# A nanobody against an Hpt domain-containing protein

The target is an Hpt domain-containing protein from Hymenobacter.

Target sequence: MNPQFFIRPSSMHIGQLITATMGPPAPVHYDFSGLGKLAHDAGFVREIQHMFIDRVPGQLVQLETAIEAGDWTSIAHQAHSLKATFGNLCIEPGLGLLKEMEVIAYQHRDKLELRAILLGVAEAAEAVLGIFRQELGRAA

Starting nanobody binder, numbered sequentially along its chain: QVQLQESGGGLVQAGGSLRLSCAASGNTFSLYVMGWYRQAPGKEREFVAAIATSGITIYADSVKGRFTISRDNAKNTVYLQMNSLKPEDTAVYYCASLSSKYWGQGTQVTVSS

Predicted starting complex, target first:
């Protein structure tokens, strides 16, 4: 079954945003300072970049699915997991958005709010993915 | 640090139109996802619409087809064009940064029957 089922071609579907070809990237901050001395180890940094590329798109699709299903427990779990990843790479704005997503899930608030917040997370993730893919393409 | 200032509220007859503006100040990351909420007397604040930096939008079902959110990133300004207004749209409308959890002071919209 295709988890990226599209109901409308209006670019409202988060899965389409994170798996489509690149448009102009949204502004984003990231750094490797959380890796300590390993931030200067090019091989280790490439491993971290590969892990991000391999895992984050699927995590965002899973989060979108949980939001559409109203599965508050899964939303909180997925947001928490992504929060750890974004925090380790010091990604802004994404970390604050993911923290708020957890709060909304815990409070069983508004699904439309969650969709709006996920949109910002996906745009930040897409920008970082684009940078990492380009950097790894040059190194290859 | 985010500051949000709404304007454009007022009294309008049912079926009329009104355009709200939100002048925002803050860094790019704090203004990533902007939106509008509203609160009618005796009711909880409710989501109206949101717009991401890319221009992708989300609307509450109650306003789809009547309201349009837009943004001018160069001016850090967000707009809500409200058409075909109904008395049920009467509320205080708040501009918000969903990215940074800041809210404006609100602007009153009153739709007379």

All structures and outcomes here are computed predictions, with nothing measured in a laboratory.

## CDR3 and the target's Leu97

Binder Ala50 in CDR2 grazes target Ala116, and binder Ser99 in CDR3 grazes target Leu97. Does p.Ala50Val/p.Ser99Ile hurt or help binding?

Prediction: It hurts greatly, so the starting design remains the reference. Val50 meets target Ala116 and Ile99 meets target Pro93 and Leu97, but binder Val33 loses target Ala116 and framework Tyr37 loses its hydrogen bond to target Glu113. The added bulk may prop the surfaces apart.

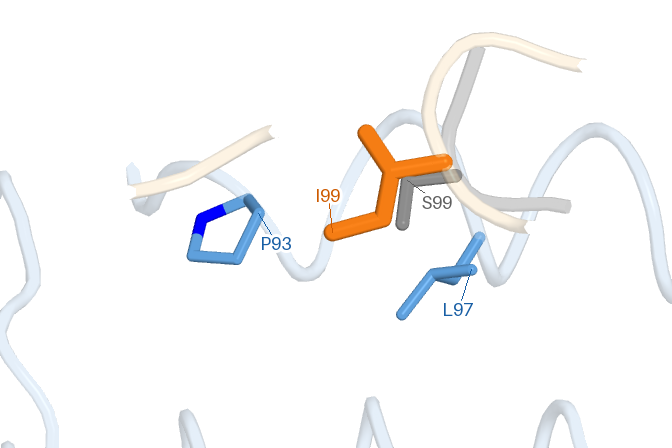
Mutation p.Ser99Ile beside target Pro93 and Leu97, with the old side chain gray, the new one orange and target residues blue. These views use one predicted model apiece and draw its polar contacts as dashes; a bond that most other predictions lack is treated as absent in the text.

Binder Phe29 in CDR1 rests against target Pro27, Val28, His29, Glu92 and Pro93. Binder Tyr59 and Ser99 only brush target Leu112 and Leu97, respectively. Is p.Phe29Tyr/p.Tyr59Asn/p.Ser99Arg the better binder?

Prediction: No, comparable, and the reference stays. Tyr29 keeps most of the ring's contacts, Asn59 remains peripheral, and Arg99 forms a salt bridge with target Glu92. That bridge may gain little because both charges must shed water.

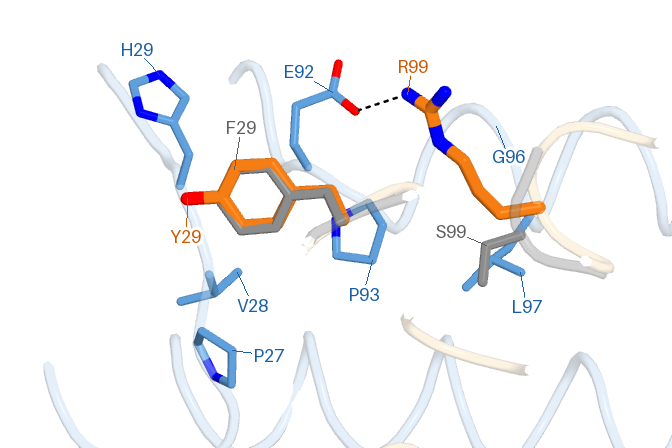
Mutations p.Phe29Tyr/p.Ser99Arg near target Pro27, His29, Glu92, Pro93 and Leu97.

## CDR1, CDR2 and the target's proline-rich loop

In CDR2, binder Thr53 skims target Ala26, Pro27 and Glu123, while binder Ser54 hydrogen-bonds to that glutamate through side chain and backbone. How should p.Thr53Arg/p.Ser54Arg rank against the reference?

Prediction: Above it, becoming the new reference. Arg53 contacts target Ala26, and both arginines make backbone hydrogen bonds to target Glu123. Arg54 also bonds to the backbone of target Gly23 and Pro24 and forms a salt bridge with target Glu126. Long, positive side chains plausibly suit this meeting of loop and acidic helix, though neither mutation is tested alone.

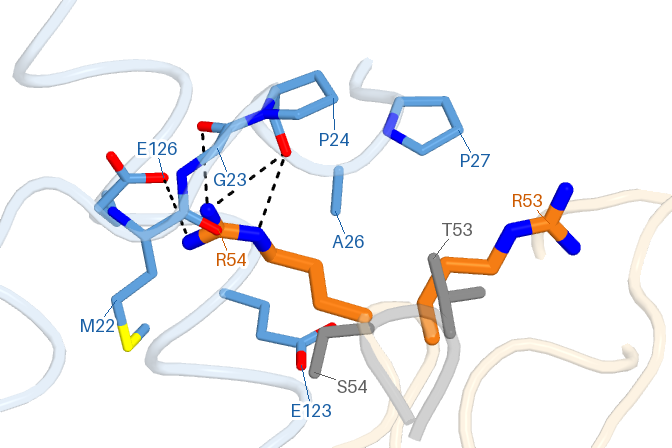
Mutations p.Thr53Arg/p.Ser54Arg among target Gly23, Pro24, Ala26, Glu123 and Glu126.

Binder Phe29 now lies against target Val28, His29, Glu92 and Pro93, and binder Val33 against target Ala116. Does p.Phe29Ile/p.Val33Ile hurt or help?

Prediction: It hurts greatly. Ile33 adds target Leu97, but Ile29 finds no lasting partner, and binder Thr28 and Tyr32 lose contacts with the target loop. A branched side chain probably cannot cover the patch that the flat ring spans, although Ile33 may share the blame.

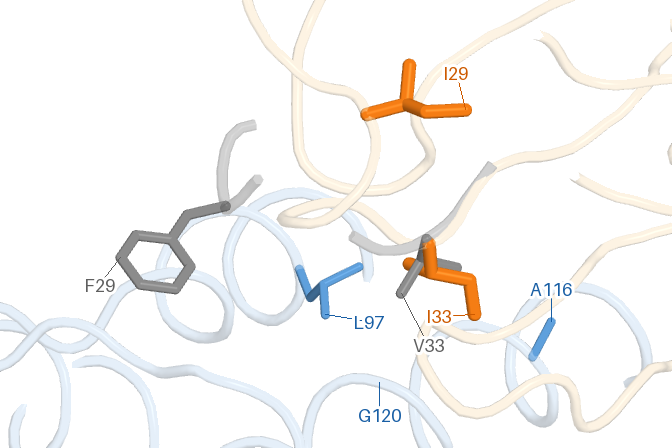
Mutations p.Phe29Ile/p.Val33Ile with target Leu97, Ala116 and Gly120, the old binder laid onto the new pose.

Binder Tyr32 in CDR1 touches target Ala26, Pro93 and Gly120 and hydrogen-bonds to the backbone of target Pro27. Binder Ser99 grazes target Leu97. Is p.Tyr32Leu/p.Ser99Arg the better binder?

Prediction: No, far worse. Leu32 keeps target Pro93 and Gly120 and gains Leu97, but gives up Ala26 and the hydrogen bond. Arg99 again pairs with target Glu92. Since Arg99 was tolerated earlier, losing tyrosine's ring and hydroxyl is the likelier cause.

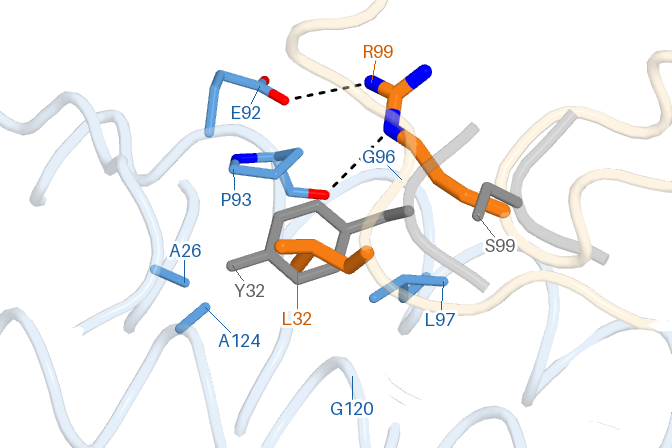
Mutations p.Tyr32Leu/p.Ser99Arg near target Ala26, Glu92, Pro93, Leu97 and Gly120.

Binder Arg54 links the target loop to target Glu123 and Glu126, while binder Ile58 in CDR2 sits on the target helix at Arg115, Ala116 and Leu119. Where should p.Arg54Leu/p.Ile58Thr rank?

Prediction: Far below the reference. No reliable bound arrangement emerges, so contacts cannot explain the result. Putting a greasy side chain in a polar site and a hydroxyl on a largely nonpolar patch could each be costly.

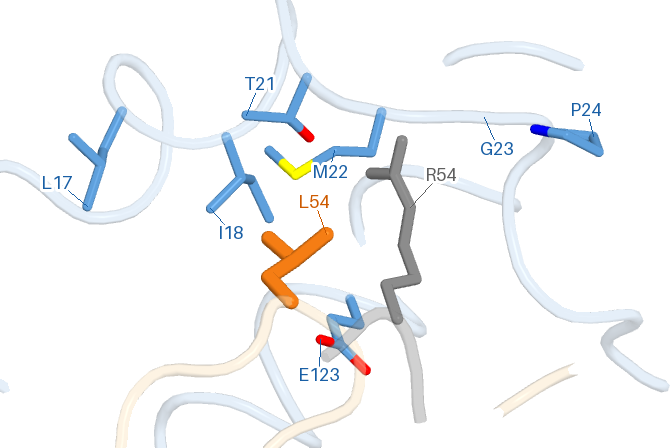
Mutation p.Arg54Leu with target Met22, Gly23, Pro24 and Glu123.

Binder Thr57 in CDR2 barely reaches target Ser10, next to binder Ile58 on its patch of target Arg115, Ala116 and Leu119. Does p.Thr57Ile/p.Ile58Asp hurt or help?

Prediction: It hurts greatly. Ile57 only brushes target Leu17 and Leu119. Asp58 forms a salt bridge with target Arg115 but leaves Ala116, and binder Tyr37 loses target Glu113. The charge pair apparently cannot replace nonpolar packing here.

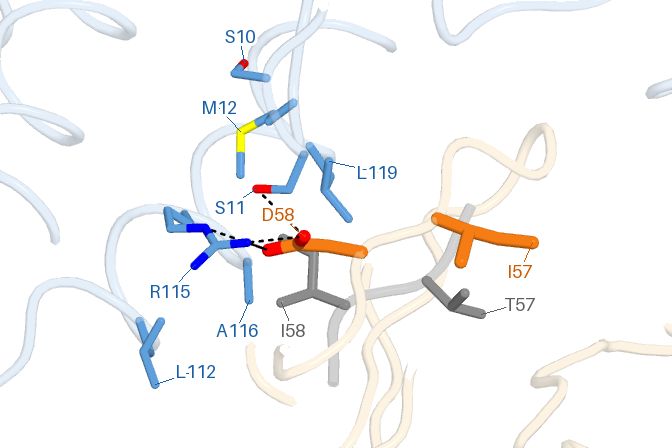
Mutations p.Thr57Ile/p.Ile58Asp near target Ser10, Arg115, Ala116 and Leu119.

Binder Phe29 covers the patch around target His29 and Pro93, binder Arg54 joins target loop to helix, and binder Leu98 in CDR3 touches target Ile117. Is p.Phe29Gln/p.Arg54Tyr/p.Leu98Val the better binder?

Prediction: No, far worse. The mutant cannot be placed on the target with confidence. It gives up a ring, a positive charge and some CDR3 reach at once, and their costs cannot be separated.

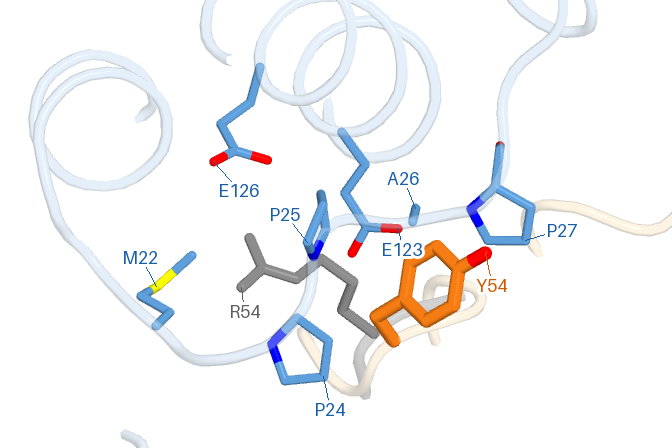
Mutation p.Arg54Tyr laid onto the earlier design's pose, with target Pro24, Ala26, Glu123 and Glu126.

Binder Tyr32 bonds to the backbone of target Pro27, binder Arg53 contacts target Ala26 and Glu123, and binder Lys101 in CDR3 pairs with target Glu100. Where should p.Tyr32Phe/p.Arg53Asp/p.Lys101Arg rank?

Prediction: Far below the reference. Phe32 still packs but lacks the hydrogen bond, and Asp53 puts a negative charge beside target Glu123. Arg101 keeps the salt bridge while approaching target Arg109. The missing hydroxyl and the repulsion between acids are the likeliest causes.

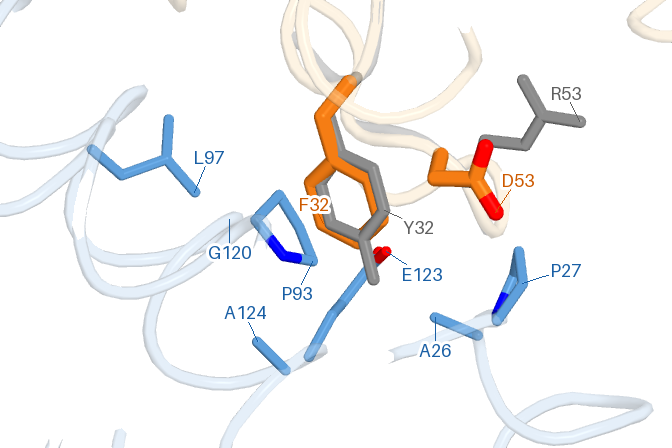
Mutations p.Tyr32Phe/p.Arg53Asp among target Ala26, Pro27, Pro93 and Glu123.

Binder Phe29 still lies by target His29 and Pro93, binder Arg54 by target Pro24 and Glu126, and binder Ser99 loosely by target Leu97. Does p.Phe29Met/p.Arg54Ile/p.Ser99Asn hurt or help?

Prediction: It hurts greatly. With no dependable complex, there are no new contacts to interpret. The mutant repeats two features of earlier losses: no ring at binder position 29 and a bulky hydrophobic residue at 54.

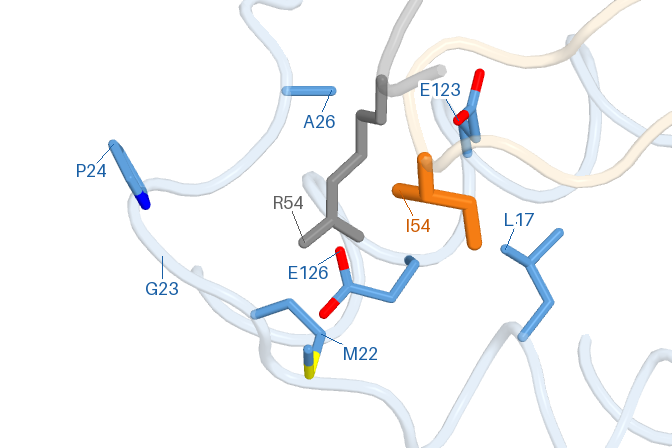
Mutation p.Arg54Ile with target Gly23, Pro24, Glu123 and Glu126.

## CDR2 between target loop and helix

Binder Thr28 in CDR1 touches target Pro27, and binder Arg53 contacts target Ala26 and Glu123. Binder Ile56 in CDR2 meets target Leu17, Met22 and Leu119. Is p.Thr28Ile/p.Arg53Tyr/p.Ile56Ser the better binder?

Prediction: Yes, better, and it becomes the reference. Ile28 stays on target Pro27, which Tyr53 now also reaches while keeping the backbone bond to target Glu123. Ser56 retains only target Leu119. Aromatic rings pack well against proline, which may explain the gain, but credit belongs to all three mutations together.

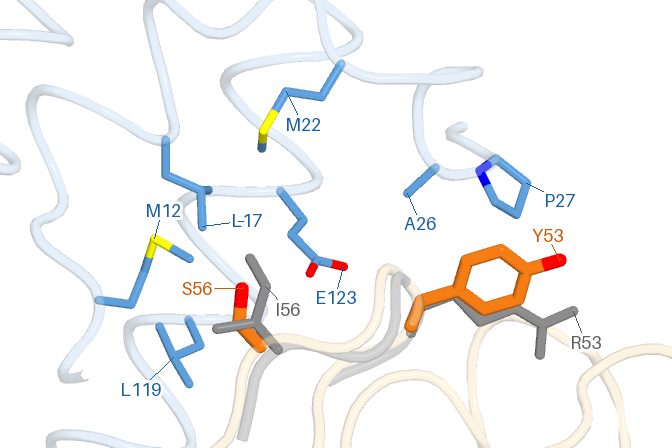
Mutations p.Arg53Tyr/p.Ile56Ser near target Met22, Ala26, Pro27, Leu119 and Glu123.

Binder Ala52 in CDR2 touches target Leu119, as does binder Ile58, which also covers target Arg115 and Ala116. Where should p.Ala52Ser/p.Ile58Val rank?

Prediction: Above the reference, which it replaces. Ser52 adds a hydrogen bond to target Glu123, and Val58 trades target Leu119 for Leu112. The pair probably benefits from another small donor beside the glutamate while keeping position 58 nonpolar, unlike the earlier threonine and aspartate.

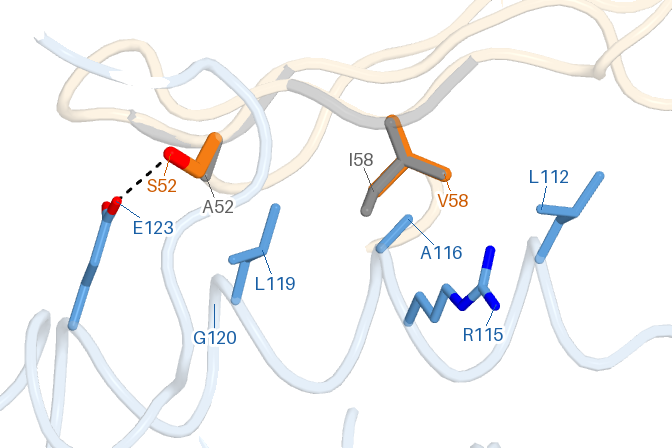
Mutations p.Ala52Ser/p.Ile58Val along target Leu112, Arg115, Ala116, Leu119 and Glu123.

## CDR3 and the rim of the interface

Binder Ser99 grazes target Leu97, and binder Lys101 makes a salt bridge with target Glu100. Does p.Ser99Pro/p.Lys101Arg hurt or help?

Prediction: Neither, so the reference stays. Pro99 settles against target Leu97 and Glu100, while Arg101 holds no lasting contact. Either the new packing offsets the lost bridge or that bridge contributes little.

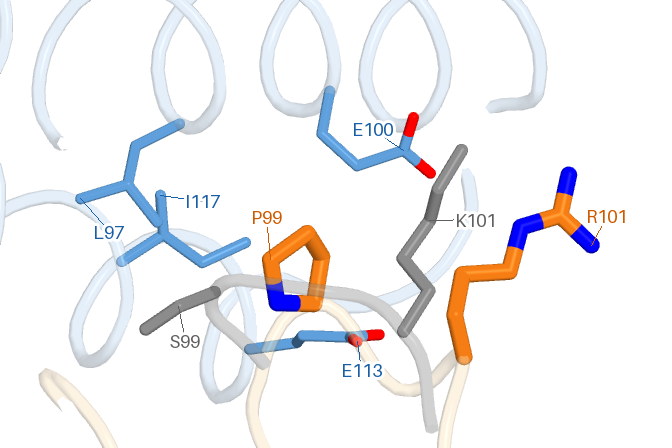
Mutations p.Ser99Pro/p.Lys101Arg near target Leu97, Glu100 and Glu113.

Binder Leu31 in CDR1 has no regular partner, binder Tyr53 lies on target Ala26 and Pro27, and binder Ser99 skims target Leu97. Is p.Leu31Ser/p.Tyr53Phe/p.Ser99Leu the better binder?

Prediction: No, comparable. Ser31 remains free, and Phe53 reproduces the tyrosine's contacts, suggesting that this hydroxyl is dispensable. Leu99 reaches target Gly96 and Leu97 without evident benefit.

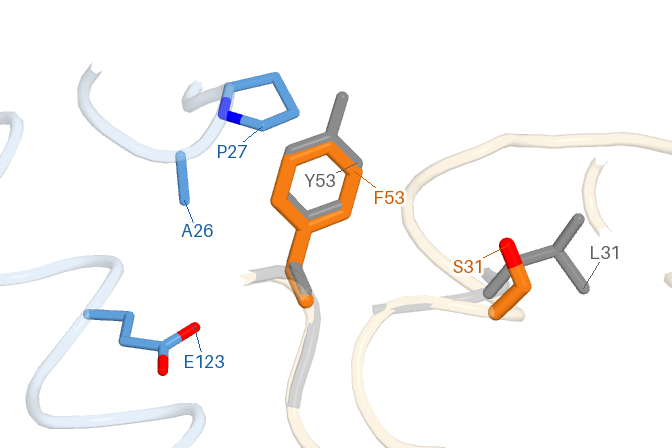
Mutations p.Leu31Ser/p.Tyr53Phe with target Ala26, Pro27 and Glu123.

Binder Arg54 bonds to the backbone of target Met22, Gly23 and Pro24 and to target Glu123 and Glu126. Binder Leu98 touches target Ile117, and binder Ser99 grazes target Leu97. Where should p.Arg54Pro/p.Leu98Lys/p.Ser99Gly rank?

Prediction: Level with the reference. Pro54 merely rests on target Glu123, and binder Tyr32 moves its hydrogen bond from target Pro27 to Glu123. Lys98 keeps target Ile117 and forms salt bridges with target Glu100 and Glu113, despite nearby Arg109. The Gly99 backbone also bonds to target Glu100. These CDR3 gains may offset the losses, or Arg54 may matter less than its contacts suggest.

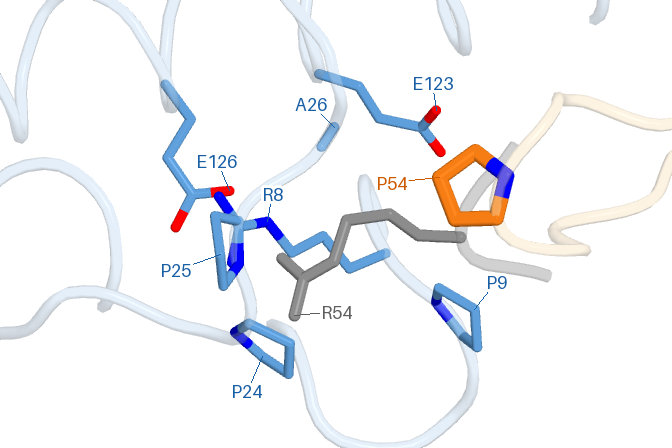
Mutation p.Arg54Pro beside target Pro24, Ala26, Glu123 and Glu126.

Binder Tyr59 brushes target Leu112, and binder Lys101 pairs with target Glu100. Does p.Tyr59Pro/p.Lys101Arg hurt or help?

Prediction: Neither. Pro59 remains marginal, and this time Arg101 keeps the salt bridge. Arg101 thus appears in level mutants both with and without the bridge, suggesting a minor contact.

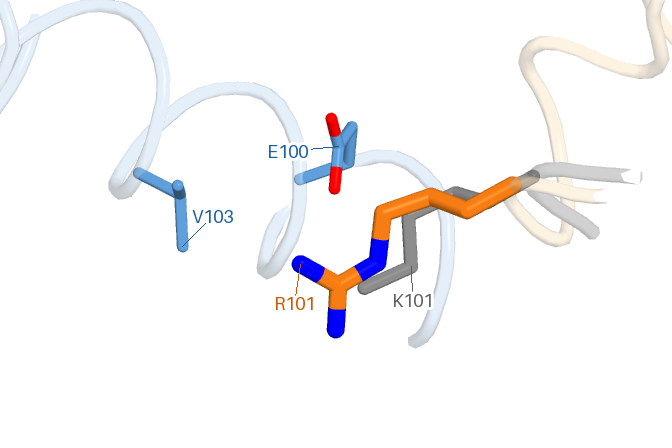
Mutation p.Lys101Arg near target Glu100 and Val103.

Binder Arg54 spans the target loop and target Glu123 and Glu126, while binder Tyr59 skirts target Leu112. Is p.Arg54Asn/p.Tyr59Leu the better binder?

Prediction: No, comparable. Asn54 loses the salt bridge but keeps hydrogen bonds to the backbone of target Pro24 and to target Glu123. Leu59 hardly engages. A compact polar residue apparently suffices at position 54 in this background.

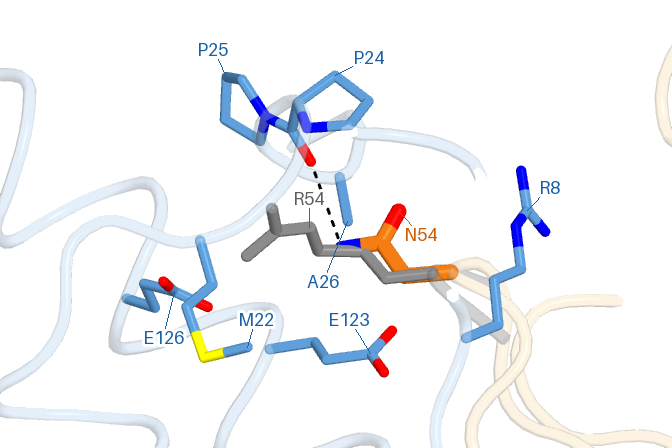
Mutation p.Arg54Asn among target Pro24, Ala26, Glu123 and Glu126.

## What this target wants from a binder

The best design carries p.Thr28Ile/p.Ala52Ser/p.Thr53Tyr/p.Ser54Arg/p.Ile56Ser/p.Ile58Val. It has a confidently modelled interface and is predicted to bind far better than the start.

Final sequence: QVQLQESGGGLVQAGGSLRLSCAASGNIFSLYVMGWYRQAPGKEREFVAAISYRGSTVYADSVKGRFTISRDNAKNTVYLQMNSLKPEDTAVYYCASLSSKYWGQGTQVTVSS

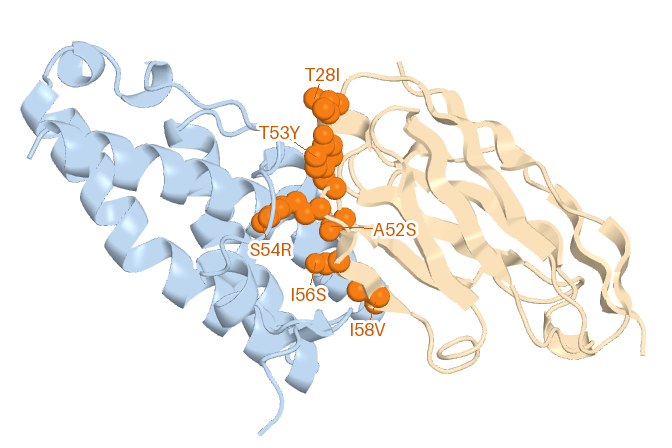
The whole final complex, with the target pale blue, the binder pale orange and side chains that differ from the start as orange spheres.

The predictions favor aromatic rings around target Pro27 and Pro93: phenylalanine or tyrosine at binder positions 29 and 53, and tyrosine at 32. Target Glu123 suits hydrogen-bond donors, supplied by binder Ser52 and the backbone at 53 and 54. Arginine fits at 54, although asparagine and proline appear in comparable mutants.

Along the target helix, the predictions favor nonpolar valine or isoleucine at binder position 58, with binder Val33 kept on target Ala116 and binder Tyr37 on target Glu113. Binder positions 31, 59, 99 and 101 look permissive, and extra salt bridges bring no dependable gain.

The features to avoid are inferred from combined mutations. The predictions disfavor losing the ring at binder position 29 or the tyrosine at 32, an acid at 53, leucine, isoleucine or tyrosine at 54, threonine or aspartate at 58, and branched bulk added at 50 and 99 together.